# Side-chain replacements in a minibinder against an AsnC-type protein

The target is an HTH asnC-type domain-containing protein, from a family of helix-turn-helix transcriptional regulators. Its site combines helix, strand and loop, with exposed hydrophobic side chains lying near acidic ones.

Target sequence: MSAQLDQYDCKIIHHLQQNGRLTNQELAEMVGLSTSQCSRRRILLEQKNIIAGYYAQISPIADPTPITGIIELKITNYNHENYENFINFVQITSSIKDIYKLTGHYDFLFKVAVKDFNEMSQLISRLSSNEFCVCNLNTSIVLEKLKENSITY

Starting binder, with 66 residues and two helices: GPLTRRERRALKREYMLEVIRLFAEFEEELRRVGPDDRAERKAIEEKYNALYDEAKARYLDRLRSA

Computed backbone of the complex, before any changes:
Amino acid sequence: MSAQLDQYDCKIIHHLQQNGRLTNQELAEMVGLSTSQCSRRRILLEQKNIIAGYYAQISPIADPTPITGIIELKITNYNHENYENFINFVQITSSIKDIYKLTGHYDFLFKVAVKDFNEMSQLISRLSSNEFCVCNLNTSIVLEKLKENSITY
Amino acid sequence: GPLTRRERRALKREYMLEVIRLFAEFEEELRRVGPDDRAERKAIEEKYNALYDEAKARYLDRLRSA
Repeated sequence: MSAQLDQYDCKIIHHLQQNGRLTNQELAEMVGLSTSQCSRRRILLEQKNIIAGYYAQISPIADPTPITGIIELKITNYNHENYENFINFVQITSSIKDIYKLTGHYDFLFKVAVKDFNEMSQLISRLSSNEFCVCNLNTSIVLEKLKENSITY
Repeated sequence: GPLTRRERRALKREYMLEVIRLFAEFEEELRRVGPDDRAERKAIEEKYNALYDEAKARYLDRLRSA
């Protein structure tokens, strides 16, 4: 029996996307279920990793890494070991916030967030090192975030 | 009196345009020196981080003064 989302599960997800701090009682009132039914459904959604997690969105005033950059790069190396080393490095690097593998001219796009120019320079230098066989690298500083994760600025 | 949302956005845009200009200059200076002159590269990094810090301080001061 496949686990499919019904209309109540979808409403629960929708409301939690707007406010992850809703209590089960508040959620039940919004969705039209008992508190116990909402609690059970929420736990199942979390256990099935349909709700993958909860995160705080931090105000720009308190942002410790206020410089956002977009890094696009191309790798010419097909050595399996070197590719795995590169992937591991970028996945564990805290200043790299999002990683996308692309089709087209570049192979990867990173969204990065750093505290100052030195941190950005160190990251670019490391990515450009002979260690990773990066042949093209382009960096753009984000002027303004107009919308991110469906949140309009 | 207090700044409107539009005015705060304009101040931030002005600040970020300065940051983008400083970063472009920083990259140009690093490119001129090359990768092996560690002392000169460090001096350039320190110079431009100080200029960034000054730009940030001016921006934050303008936000507080309103």

All structures, and all judgments of whether binding rises, falls or holds, are computed rather than measured. Each mutant is made from the current lead, the best design so far, and compared with it. Replacements are always in the binder.

## 1. Positions 16 and 48

With glutamine in place of Met16 and lysine in place of Tyr48, the mutant is predicted to bind far more weakly. In the starting design, Met16 rests on target Leu143 and Tyr48 grazes target Phe117. The mutant cannot be placed reliably, but more polar side chains plausibly suit these hydrophobic partners poorly. Neither replacement is kept.

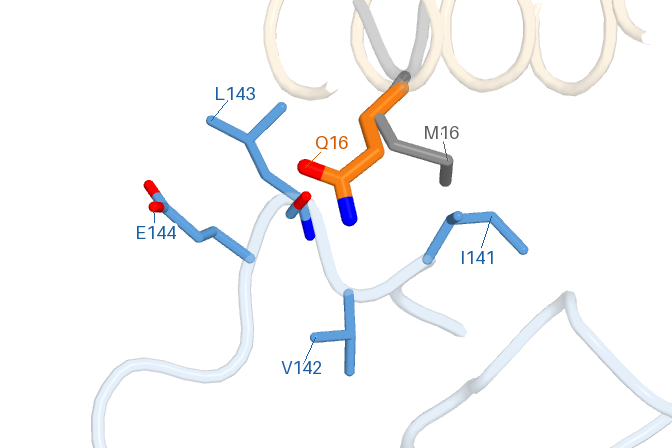
Glutamine in place of Met16, overlaid on the earlier design's pose near target Leu143, with the old side chain gray, the new one orange and target residues blue. Dashes in these pictures mark polar contacts in a single prediction; the text goes by what most predictions agree on, which may be fewer bonds.

## 2. Positions 52, 56 and 62

Phenylalanine in place of Tyr52, tyrosine in place of Lys56 and lysine in place of Arg62 together lower computed binding. Tyr52 lies against target Ile67, Asp116 and Phe117, Lys56 brushes target Pro66, and Arg62 has no lasting contact. The mutant's pose is too uncertain to show which replacement matters, and the starting design stays.

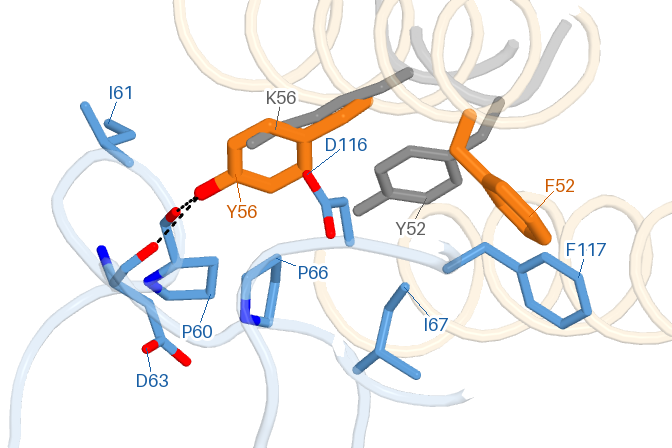
Phenylalanine in place of Tyr52 and tyrosine in place of Lys56, near target Pro66, Ile67, Asp116 and Phe117.

## 3. Positions 26 and 56

The mutant with methionine in place of Phe26 and arginine in place of Lys56 is predicted to bind more tightly. Met26 keeps the contact with target Phe117 but gives up Ser121. Arg56 packs against target Pro66 and hydrogen-bonds to the backbone of Pro60, which its long, donor-rich side chain is well suited to reach.

Binder Phe23, Glu45 and Tyr48 also gain packing on target Thr139, Ser121 and Phe117, respectively. The credit cannot be divided between the replacements, and both enter the current lead.

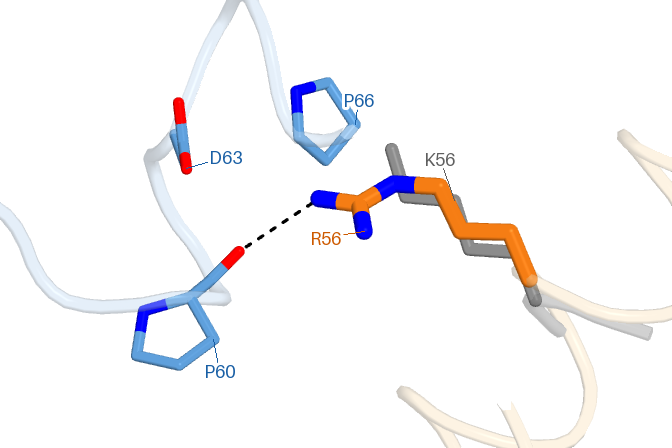
Arginine in place of Lys56, with target Pro60, Asp63 and Pro66.

## 4. Position 13

Tryptophan in place of Arg13 sends computed binding sharply down. Arg13, in the first helix, lies on target Leu143 and forms a salt bridge with Glu144. Tryptophan touches both and hydrogen-bonds to Glu144, so contacts alone hardly explain so large a drop. A rigid, uncharged ring may fit this acidic edge poorly. Arg13 is retained.

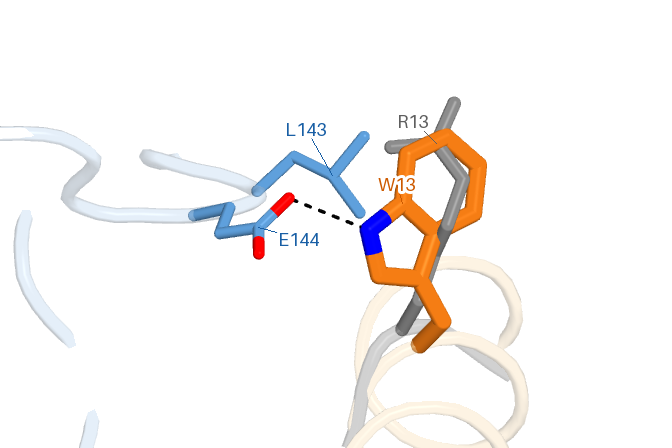
Tryptophan in place of Arg13, beside target Leu143 and Glu144.

## 5. Positions 22 and 59

Phenylalanine in place of both Leu22 and Tyr59 leaves predicted binding about the same. Residue 22 still meets target Phe117, and residue 59 still meets target Pro60. Both contacts apparently need only a nonpolar surface, which old and new side chains alike supply. The current lead is unchanged.

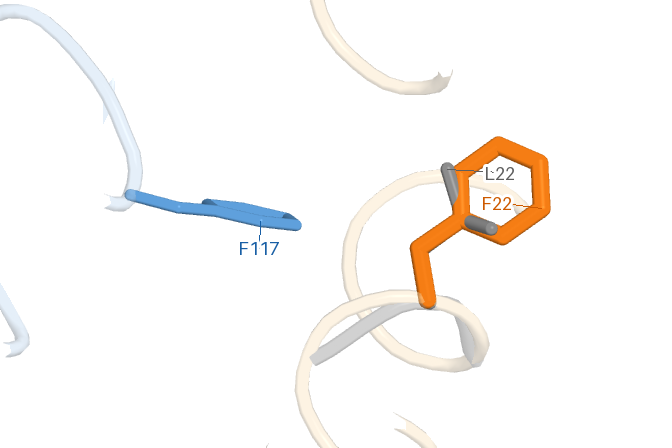
Phenylalanine in place of Leu22, next to target Phe117.

## 6. Position 49

With tryptophan in place of Asn49, the mutant scores far below the current lead. From the second helix, Asn49 fits against target Asp116, Phe117 and Asn118 and hydrogen-bonds to the backbone of the latter two. No dependable pose emerges for the mutant. A bulky ring probably cannot reproduce the close fit and paired bonds of a small amide, and Asn49 stays.

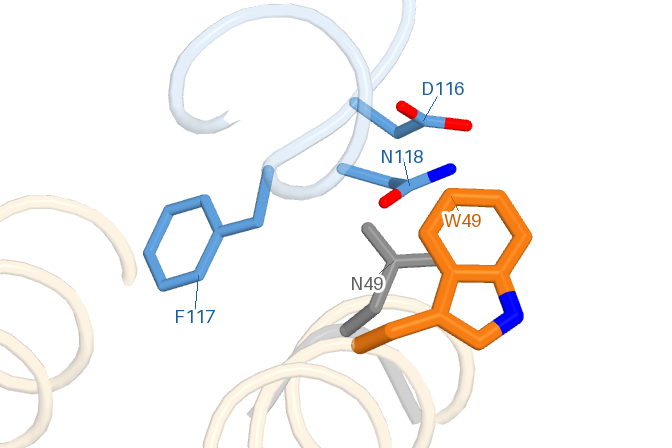
Tryptophan in place of Asn49, with target Asp116, Phe117 and Asn118.

## 7. Position 45

Computed binding goes up with valine in place of Glu45. Glutamate touches and hydrogen-bonds to target Ser121, whereas valine loses that bond but packs against both Ser121 and Asn118. A compact nonpolar group may cost less to shield from water than a carboxylate, outweighing the lost bond. Val45 joins the current lead.

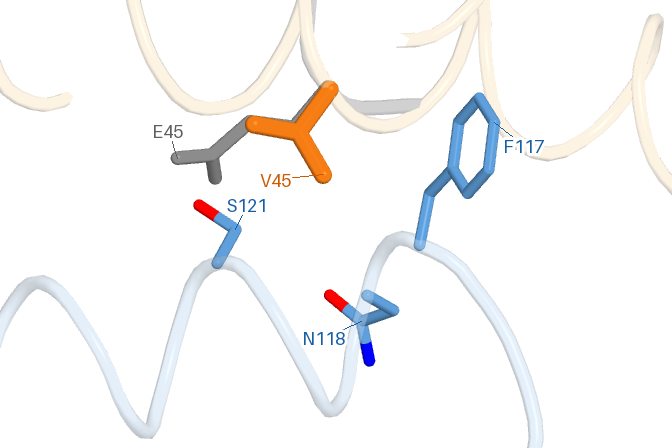
Valine in place of Glu45, near target Phe117, Asn118 and Ser121.

## 8. Positions 17, 49 and 52

Glutamine in place of Leu17, tyrosine in place of Asn49 and lysine in place of Tyr52 give much weaker predicted binding. The pose is uncertain, but the replacements remove a hydrophobic partner of target Leu143, the amide that binds the target backbone, and the ring on target Ile67 and Phe117. Given mutant 6, the large residue at 49 might suffice to explain the loss. All three are discarded.

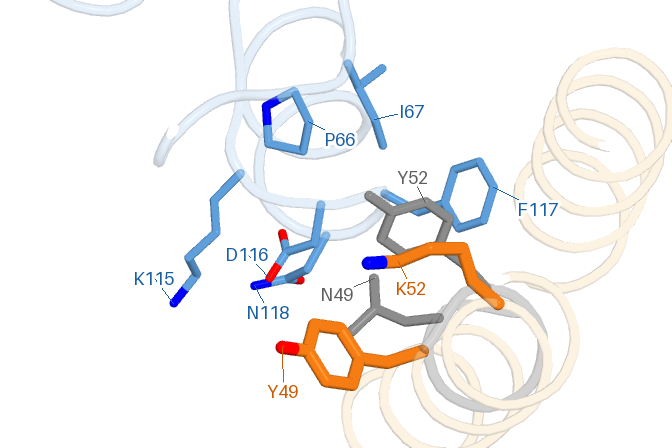
Tyrosine in place of Asn49 and lysine in place of Tyr52, near target Ile67, Asp116, Phe117 and Asn118.

## 9. Positions 38, 52 and 53

Carrying glutamate in place of Arg38, phenylalanine in place of Tyr52 and tyrosine in place of Asp53, this mutant scores above the current lead. Residue 38 makes no steady contact in either form. Phe52 preserves the packing on target Ile67, Asp116 and Phe117, suggesting that the hydroxyl is dispensable and was not the difficulty in mutant 2.

Asp53 puts a negative charge close to target Asp116, while Tyr53 packs against that residue and hydrogen-bonds to it. Trading repulsion for attraction is the likeliest source of the gain, although it is not tested alone. All three replacements are carried forward.

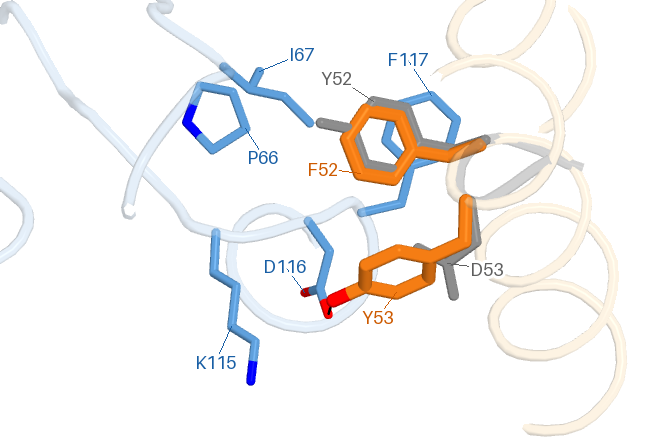
Phenylalanine in place of Tyr52 and tyrosine in place of Asp53, with target Ile67, Asp116 and Phe117.

## 10. Positions 33, 46 and 66

Computed binding holds roughly level with alanine in place of Val33, aspartate in place of Glu46 and glycine in place of Ala66. None of these positions engages the target steadily before or after, which fits the result. The replacements are not adopted.

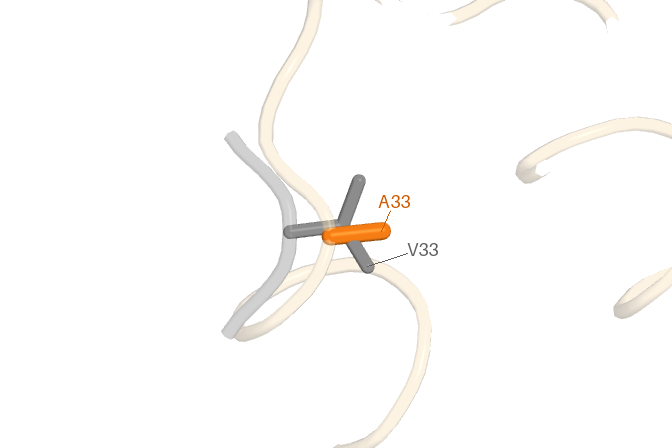
Alanine in place of Val33, with no target residue close enough to be drawn.

## 11. Positions 46 and 62

Aspartate in place of Glu46 and lysine in place of Arg62 make little difference to predicted binding. Both conserve charge at positions without stable target contacts. Binder Arg5 gains a hydrogen bond to the backbone of target Tyr153, with no evident benefit, and the current lead stands.

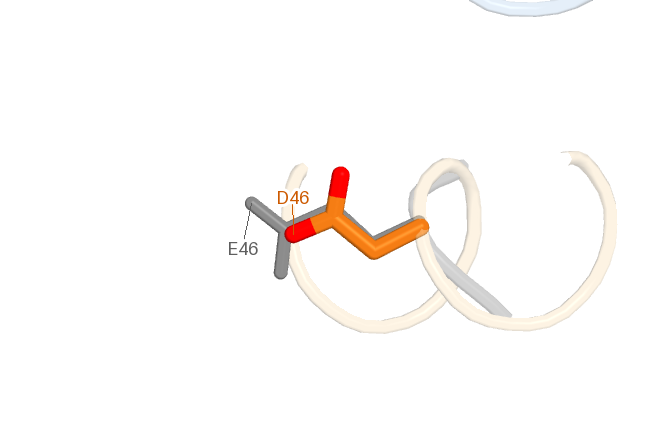
Aspartate in place of Glu46, with no target residue near enough to be shown.

## 12. Positions 13, 17 and 23

The combination of lysine in place of Arg13, tyrosine in place of Leu17 and leucine in place of Phe23 is predicted to bind far more weakly. In the current lead, Arg13 lies on target Leu143 without its earlier salt bridge. Lys13 forms a bridge to Glu144 but leaves Leu143, which Tyr17 still touches.

Phe23 spans target Phe117, Met120, Thr139 and Ile141, whereas the smaller leucine reaches only Phe117 and Ile141. Lost packing at 13 and 23 may outweigh the salt bridge. None of the three is kept.

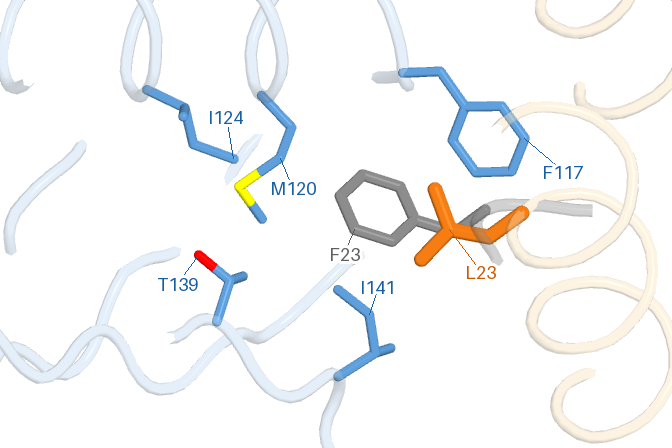
Leucine in place of Phe23, among target Phe117, Met120, Thr139 and Ile141.

## 13. Positions 23, 52 and 63

Computed binding falls steeply with leucine in place of Phe23, glutamate in place of Phe52 and glycine in place of Leu63. Leu23 again misses target Met120 and Thr139. Glu52 loses contact with target Asp116 and sets a charge against hydrophobic Ile67 and Phe117, probably at a cost. Gly63 gives up a faint touch on target Pro60 and Ile61.

Binder Asn49 also loses a hydrogen bond to target Asp116, and binder Arg56 and Tyr59 lose their hold on target Pro60, suggesting that the second helix loosens. The mutant is set aside.

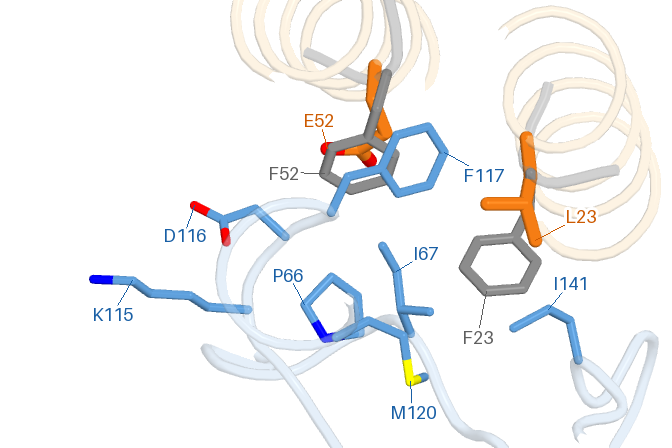
Leucine in place of Phe23 and glutamate in place of Phe52, near target Ile67, Asp116, Phe117 and Met120.

## 14. Positions 19, 22 and 53

With phenylalanine in place of Val19, alanine in place of Leu22 and phenylalanine in place of Tyr53, the mutant scores far below the current lead. Phe19 reaches beyond target Phe117 to Ile67 and Ile141, and binder Val45 now touches Phe117, but binder Phe23 loses target Thr139. Ala22 still meets Phe117 with less surface to offer, and Phe53 packs on target Asp116 without the hydrogen bond. Crowding at 19, thinner packing at 22 and the missing hydroxyl could each contribute. All are dropped.

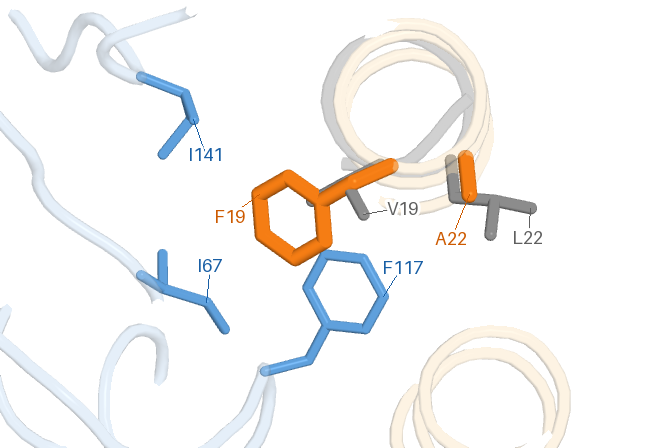
Phenylalanine in place of Val19 and alanine in place of Leu22, with target Ile67, Phe117 and Ile141.

## 15. Positions 20 and 56

Methionine in place of Ile20 and histidine in place of Arg56 greatly weaken predicted binding. Ile20 sits on target Ile141 and Leu143, and the more flexible methionine holds neither. His56 keeps target Pro66 but, perhaps because it is shorter, loses the backbone bond to Pro60. Either loss could matter, and the current lead remains.

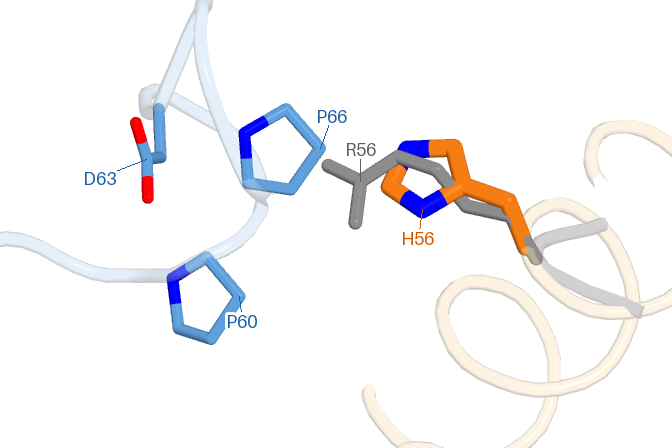
Histidine in place of Arg56, near target Pro60, Asp63 and Pro66.

## 16. Positions 47 and 62

The mutant with arginine in place of Lys47 and lysine in place of Arg62 scores about level with the current lead. Both positions remain positively charged and lack persistent target contacts, so the interface has little reason to change. Neither replacement is taken up.

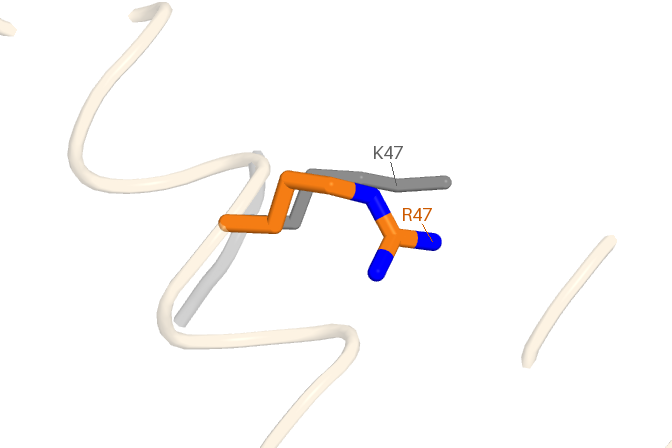
Arginine in place of Lys47, with no target residue within drawing range.

## 17. Position 63

Glycine in place of Leu63 leaves computed binding essentially unchanged. The marginal contact with target Pro60 and Ile61 disappears and seems expendable. This points to the replacements at 23 and 52 as the likely causes of the drop in mutant 13. Leu63 is retained.

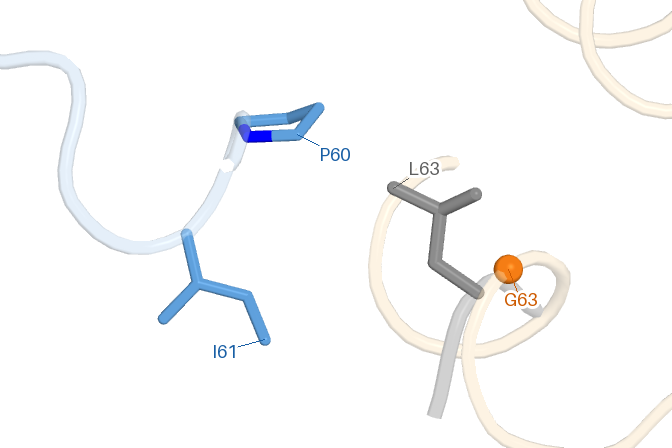
Glycine in place of Leu63, beside target Pro60 and Ile61.

## What the predictions favor

The best design is mutant 9, which differs from the start at Met26, Glu38, Val45, Phe52, Tyr53 and Arg56. It is predicted to bind far more tightly than the starting binder, and its interface is modelled with confidence.

Final sequence: GPLTRRERRALKREYMLEVIRLFAEMEEELRRVGPDDEAERKAIVEKYNALFYEARARYLDRLRSA

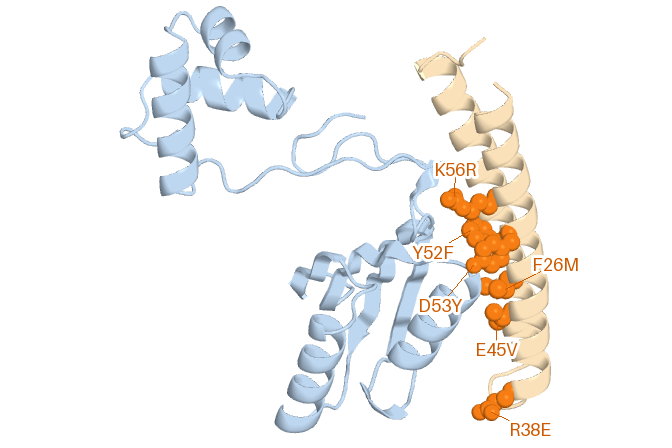
The final complex, with the target pale blue, the binder pale orange and side chains that differ from the start as orange spheres.

The predictions favor close hydrophobic packing around target Phe117, supplied by binder Val19, Leu22, Met26 and Tyr48 and by aromatic rings at 23 and 52. Binder Met16, Leu17, Ile20 and Arg13 cover target Leu143, while binder Arg9 pairs with target Glu144. On the second helix, the preferred residues are a small amide at 49 for the backbone of target Phe117 and Asn118, valine at 45 against target Ser121, tyrosine at 53 for target Asp116, and arginine at 56 for the backbone of target Pro60.

The clearest things to avoid are tryptophan at 13 and large rings at 49. Evidence from combined replacements also argues against a smaller residue at 23, a charge at 52, an acid facing target Asp116, and polar substitutes for the hydrophobic residues on target Leu143. The modest changes tried away from the interface have little computed effect.